User: The target is a WWE domain-containing protein from a viral metagenome, possibly just one domain of it: MENLNIVSGENKIILNKEQCIEVEIKFNVSKYGKKWSHIGDKLYYFSNPRNDEDKHNVIQLNSEEFSFIKTFIKE

The starting binder is an antibody Fv: VH: EVQLVESGAEVKKPGASVKVSCKASGYTSDRALNTWVRQAPGQGLEWMGWIYTAYGKTNYAQRLQGRVTMTTDTSTSTAYMELRSLRSDDTAVYYCARVDFHYSDDDDDLNVPWGQGTLVTVSS VL: DIQMTQSPSSLSASVGDRVTITCRASQSIGILLNWYQQKPGKAPKLLISAASGLGSGVPSRFSGSGSGTDFTLTISSLQPDDFATYYCQQFYGTTYTFGQGTKLEIK

How does it sit?

Expert: The structures and binding changes here all come from prediction, with nothing measured. Numbering runs sequentially along each chain. Binder residues carry HC (heavy chain) or LC (light chain), and unprefixed residues are the target's.

The Fv covers a largely helical surface. HC L33, HC W50, HC Y52 and HC F101 gather around target I25, while HC R31 forms salt bridges with E24 and D41. CDR-H2 reaches I21 and Y44, and CDR-H3 runs past K34. The light chain meets K26, V29, S30 and K31, along with F68 and F72. This design is the reference until a mutant outperforms it.

User: In CDR-H3, HC D105 and HC D108 only graze target K34, and in CDR-L1, LC L32 rests on F72. What happens to affinity with HC D105→F/HC D108→Y/LC L32→V?

Expert: Predicted affinity falls. HC F105 merely brushes K34 and S37, HC Y108 finds no lasting partner, and LC V32 still meets F72. The aromatics may give up favorable charge near a lysine without gaining burial, but the mutations cannot be judged separately.

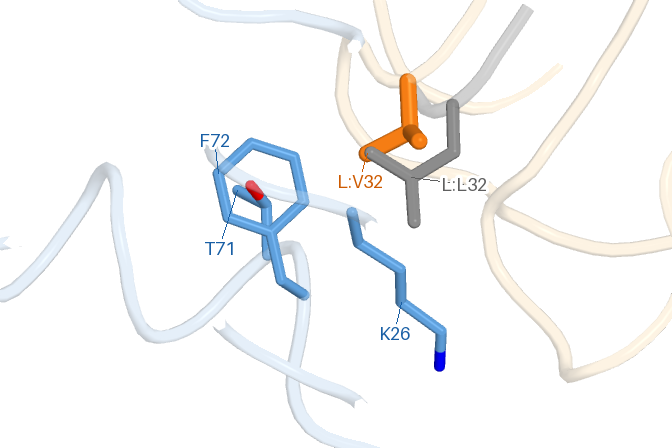
LC L32→V beside target K26, T71 and F72, with the old side chain gray, the new one orange and target residues blue. Here and below, any dashes link polar atoms that lie close in one sampled model; the discussion ignores those that don't recur across predictions.

User: LC Y92 in CDR-L3 lies against target K74 and hydrogen-bonds to K26 through its backbone. Is LC Y92→D likely to strengthen binding?

Expert: No, it is predicted to weaken it. The backbone bond survives, but the K74 contact goes and the binder shifts, parting HC F101 from I25 and breaking the bond from LC S49 to the K31 backbone. Even with lysines nearby, the ring's bulk seems more useful than a negative charge.

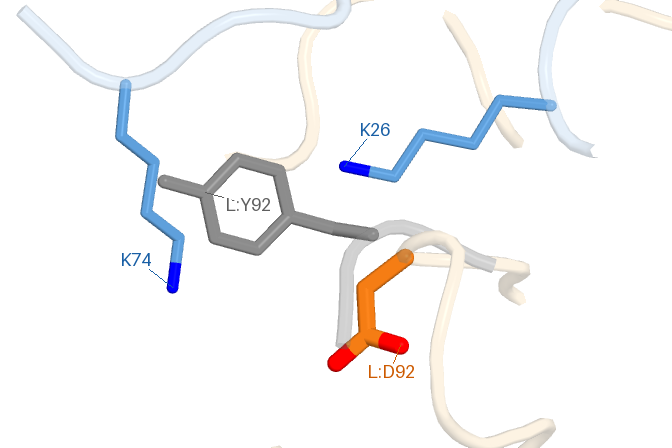
LC Y92→D with target K26 and K74.

User: Next door, LC F91 sits against target K26, V29 and S30. I claim the LC F91→I mutant binds better than the reference. Agree or disagree?

Expert: Disagree; it is expected to bind worse. Isoleucine keeps only V29, and the bond from LC S49 to K31 disappears. A side chain that branches so close to the backbone may fit this space poorly.

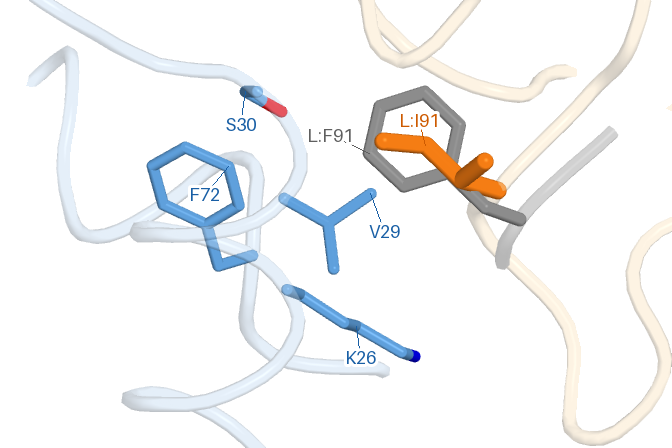
LC F91→I with target K26, V29, S30 and F72.

User: HC D106 in CDR-H3 has no stable contact with the target. How does affinity respond to HC D106→T?

Expert: Computed affinity holds steady, so the reference stays. HC T106 makes a backbone hydrogen bond to target K34, but an exposed bond like this may do little more than replace one with water.

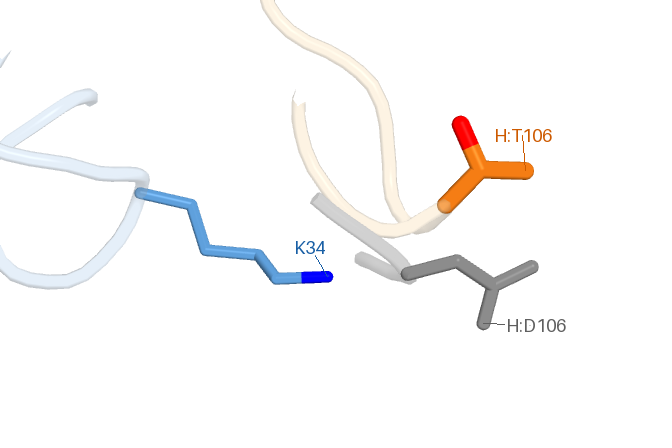
HC D106→T with target K34.

User: LC Y96 in CDR-L3 lightly touches target I25 and K26. Is LC Y96→R likely to improve binding?

Expert: No, the prediction is weaker binding. Arginine only skims K26, although HC V99 gains contact with V29. A positive charge probably sits badly beside a lysine and a hydrophobic patch.

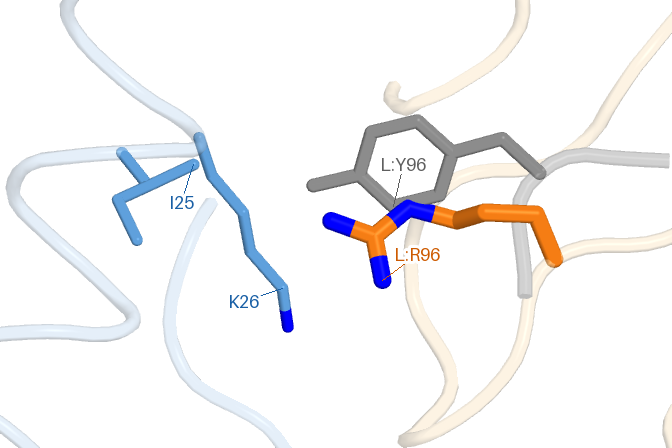
LC Y96→R with target I25 and K26.

User: LC G30 in CDR-L1 and LC T95 in CDR-L3 have no lasting target partners, while LC G93 brushes K26 and K74. Suppose I say LC G30→N/LC G93→S/LC T95→P beats the reference. Do you agree?

Expert: I disagree; modelled binding is about equal. LC N30 hydrogen-bonds to the backbone of target T71, LC S93 grazes K74, and LC P95 stays clear. HC Y55 picks up S47, and LC S49 moves its bond from K31 to S30. These look like peripheral adjustments with little net value.

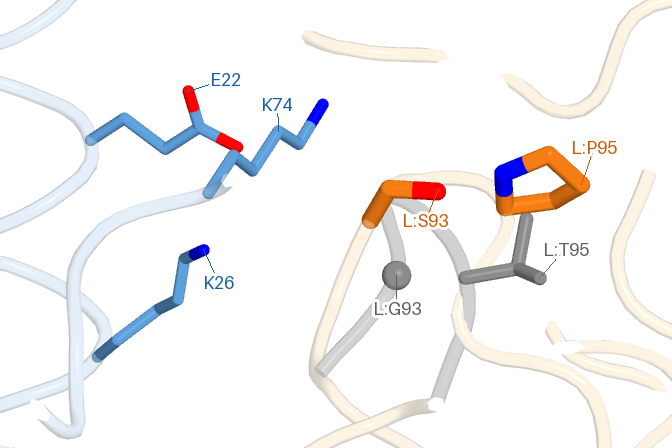
LC G93→S/LC T95→P with target E22, K26 and K74.

User: HC R31 in CDR-H1 pairs with target E24 and D41 and leans on Y44. HC A54 in CDR-H2 also meets Y44, and HC D105 grazes K34. What does HC R31→V/HC A54→P/HC D105→M do to affinity?

Expert: It is predicted to fall. HC V31 keeps Y44 but cannot form salt bridges, and neither HC P54 nor HC M105 holds on to the target. Leaving the acidic pair without its partner is a plausible cause, though the proline could contribute.

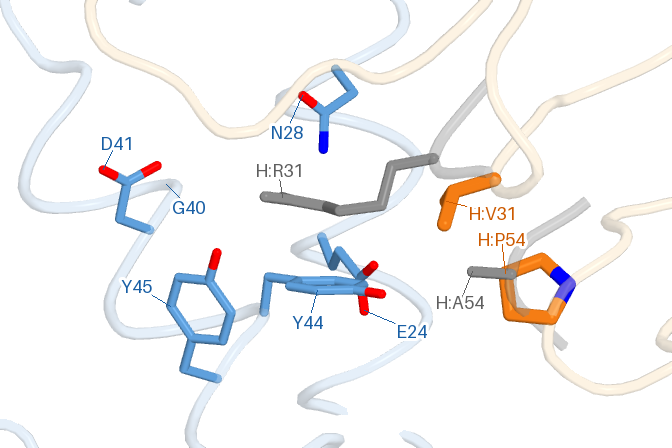
HC R31→V/HC A54→P with target E24, N28, G40, D41, Y44 and Y45.

User: HC S104 in CDR-H3 makes a backbone bond to target K34, LC L54 in CDR-L2 skims K31, and LC Y92 engages K26 and K74. Should HC S104→D/LC L54→Q/LC Y92→D tighten binding?

Expert: No, it probably loosens it, by prediction. None of the new residues keeps a stable contact, and the binder repositions. HC L33 and HC F101 leave target I25, HC L33 and HC W50 meet V29, and HC K57 loses its salt bridge with E18. LC Y92→D is unfavorable alone, so it may explain part of this.

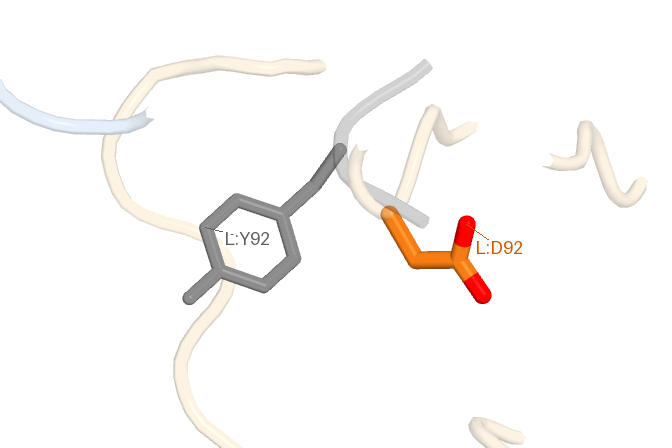
LC Y92→D, with the old binder overlaid on the new pose and no target residue near enough to draw.

User: HC Y55 in CDR-H2 lies against target I21, Y44 and N48, and hydrogen-bonds to N48. HC A54 touches Y44, as does HC R31, which also pairs with E24 and D41. My claim is that HC R31→N/HC A54→D/HC Y55→R is a better binder. Agree?

Expert: Disagree; its computed binding is worse. HC N31 retains only Y44, HC D54 and HC R55 make glancing contacts, and HC K57 lets go of E18. The likely problem is lost salt bridges combined with charges placed against the largely nonpolar I21 and Y44.

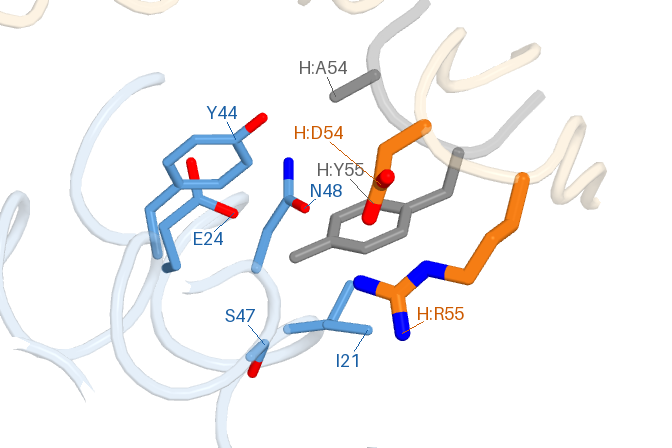
HC Y55→R/HC A54→D with target I21, E24, Y44, S47 and N48.

User: HC Y103 in CDR-H3 rests on target G33 and K34. What happens to affinity with HC Y103→H?

Expert: Predicted affinity rises, and this mutant becomes the reference. Histidine keeps G33 and K34, adds S37 and hydrogen-bonds to N28. Its smaller ring, with nitrogens able to donate or accept hydrogen bonds, seems better suited to this polar spot.

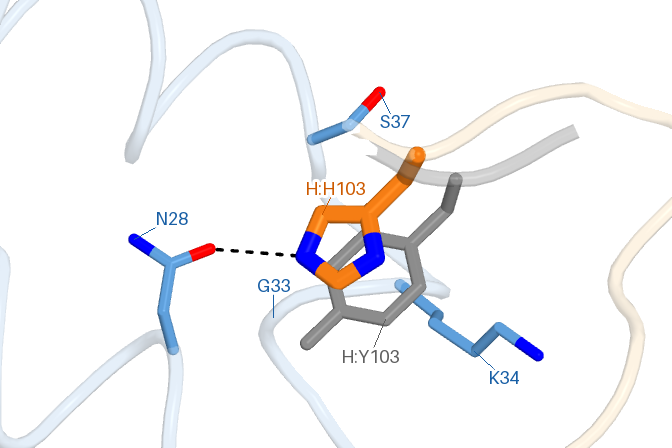
HC Y103→H with target N28, G33, K34 and S37.

User: In this reference, HC R31 holds target E24, D41 and Y44 and bonds to the G40 backbone. LC G53 in CDR-L2 brushes K31, and LC Y92 has its backbone bond to K26. Is HC R31→H/LC G53→L/LC Y92→P likely to strengthen binding?

Expert: No, weaker binding is expected. HC H31 keeps only Y44, LC L53 reaches W36, and LC P92 just grazes K26. The binder shifts, and HC L33 and HC F101 again leave I25. Histidine, shorter and mostly uncharged, is probably a poor substitute for arginine, and proline may distort CDR-L3.

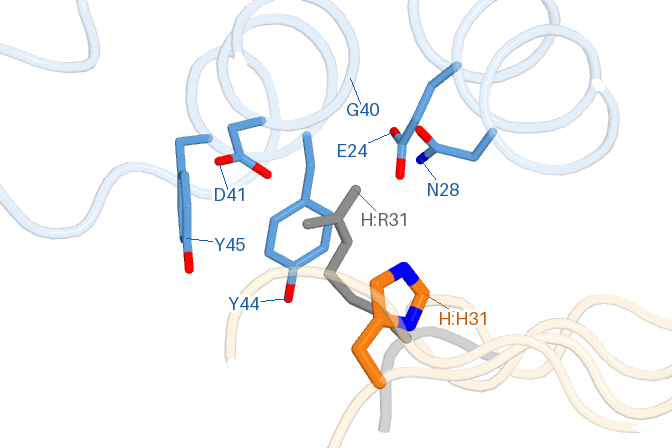
HC R31→H with target E24, N28, G40, D41, Y44 and Y45.

User: HC A54 contacts target Y44, HC V99 in CDR-H3 skims N28, and LC G30 is unengaged. I claim HC A54→S/HC V99→I/LC G30→N improves on the reference. Agree or disagree?

Expert: Disagree; the two are predicted to be about equal. HC S54 adds a hydrogen bond to Y44, HC I99 brushes V29, and LC N30 settles against T71. The cost of stripping water from the new polar groups may offset what they gain.

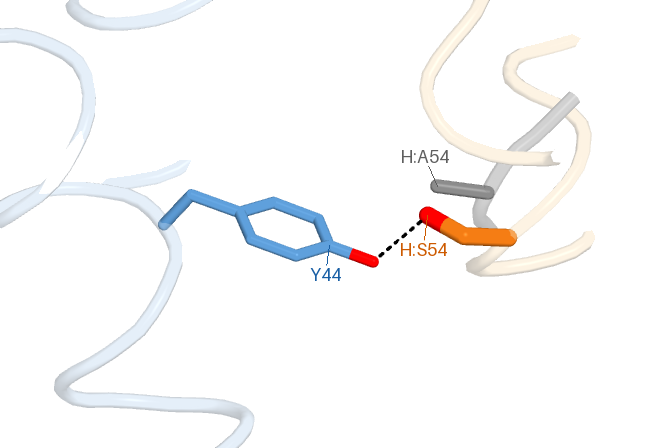
HC A54→S with target Y44.

User: The framework residue LC S49 touches target K31 and hydrogen-bonds to its backbone. Where does LC S49→Y take affinity?

Expert: Down, in the prediction. Tyrosine spreads over S30, K31 and Y32, but the hydrogen bond is gone and HC H103 loses S37. The large ring may crowd this target loop and disturb the neighboring fit.

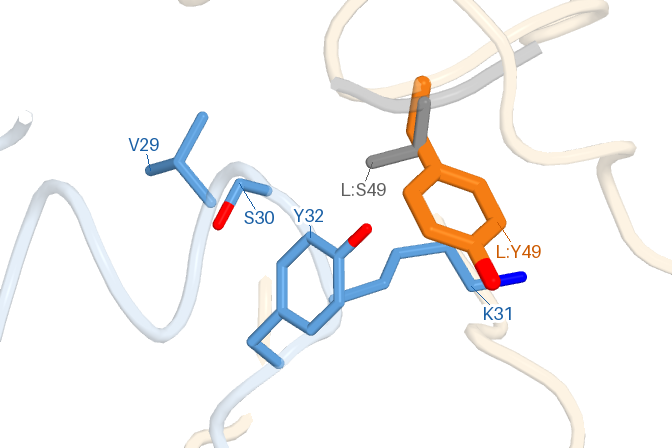
LC S49→Y with target V29, S30, K31 and Y32.

User: HC Y55 now rests on target I21 and Y44 and bonds to N48. HC V99 skims N28, and LC F91 meets K26 and V29. Is HC Y55→L/HC V99→I/LC F91→L likely to strengthen binding?

Expert: Yes, it is predicted to, and this becomes the reference. HC L55 keeps I21 and Y44 without the N48 bond, HC I99 grazes V29, and LC L91 holds V29. LC L32 gains K26 and S30, and HC Y52 gains Y44. Meanwhile HC L33 loses I25, and HC H103 loses N28 and S37.

The leucines may let their neighbors settle closer, and leucine branches farther from the backbone than the isoleucine tried at LC 91. Still, no single mutation can take the credit, and the contacts explain the gain only in part.

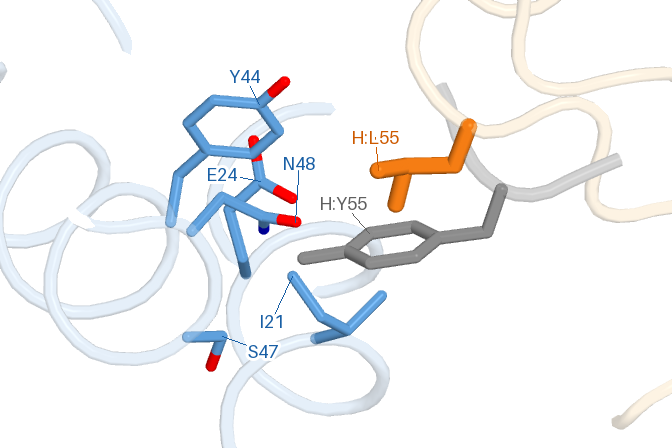
HC Y55→L with target I21, E24, Y44, S47 and N48.

User: HC A54 still meets target Y44, LC G30 remains free, and LC Y96 brushes I25 and V29. Say I claim HC A54→S/LC G30→N/LC Y96→W binds better than the reference. Do you agree?

Expert: No, expected binding is about the same. HC S54 bonds to Y44, LC N30 bonds to T71 and touches F72, and LC W96 lies against I25. HC L33 regains I25 and HC K57 regains E18, but LC I31 loses Y32 and LC S52 loses its bond to K31. The gains and losses may simply cancel.

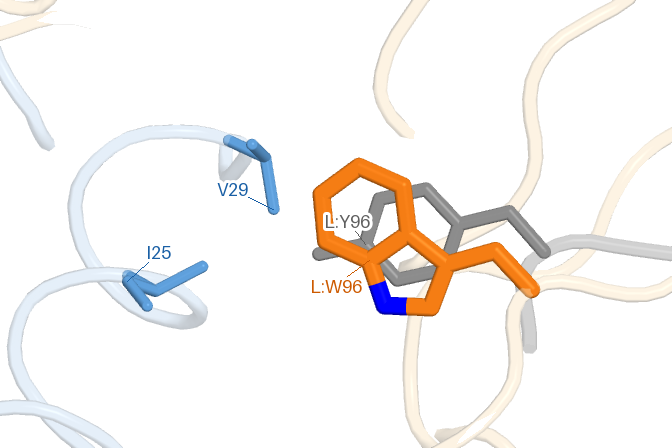
LC Y96→W with target I25 and V29.

User: Which design comes out best overall?

Expert: The one carrying HC Y55→L/HC V99→I/HC Y103→H/LC F91→L, which has a confidently modelled interface and is predicted to bind better than the start: VH: EVQLVESGAEVKKPGASVKVSCKASGYTSDRALNTWVRQAPGQGLEWMGWIYTALGKTNYAQRLQGRVTMTTDTSTSTAYMELRSLRSDDTAVYYCARIDFHHSDDDDDLNVPWGQGTLVTVSS VL: DIQMTQSPSSLSASVGDRVTITCRASQSIGILLNWYQQKPGKAPKLLISAASGLGSGVPSRFSGSGSGTDFTLTISSLQPDDFATYYCQQLYGTTYTFGQGTKLEIK

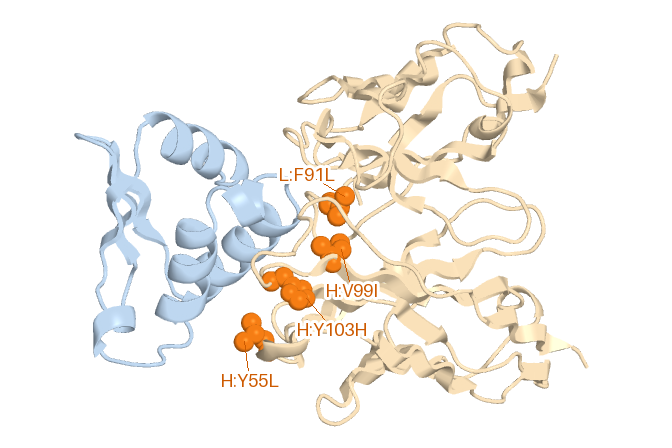
The whole final complex, with the target pale blue, the binder pale orange and side chains that differ from the start as orange spheres.

User: So what does this target want from a binder?

Expert: The predictions favor hydrophobic cover for target I25 and V29, with aromatics at HC 50, HC 52 and HC 101 and leucines at LC 32 and LC 91. Target I21 and Y44 suit a nonpolar side chain such as leucine at HC 55, beside a small residue at HC 54. The acidic E24 and D41 appear to want arginine at HC 31, although it is only ever replaced alongside other mutations. Histidine is preferred to tyrosine at HC 103, even though its bond to N28 does not persist. Tyrosine at LC 92, next to K26, seems to steady the pose.

They disfavor aspartate at LC 92, isoleucine at LC 91, arginine at LC 96 and a bulky ring at LC 49. Charges at HC 54 and HC 55 are also suspect, as are changes that pull HC F101 off I25. Extra hydrogen bonds at the rim, from HC 54, HC 106 or LC 30, bring no clear predicted benefit.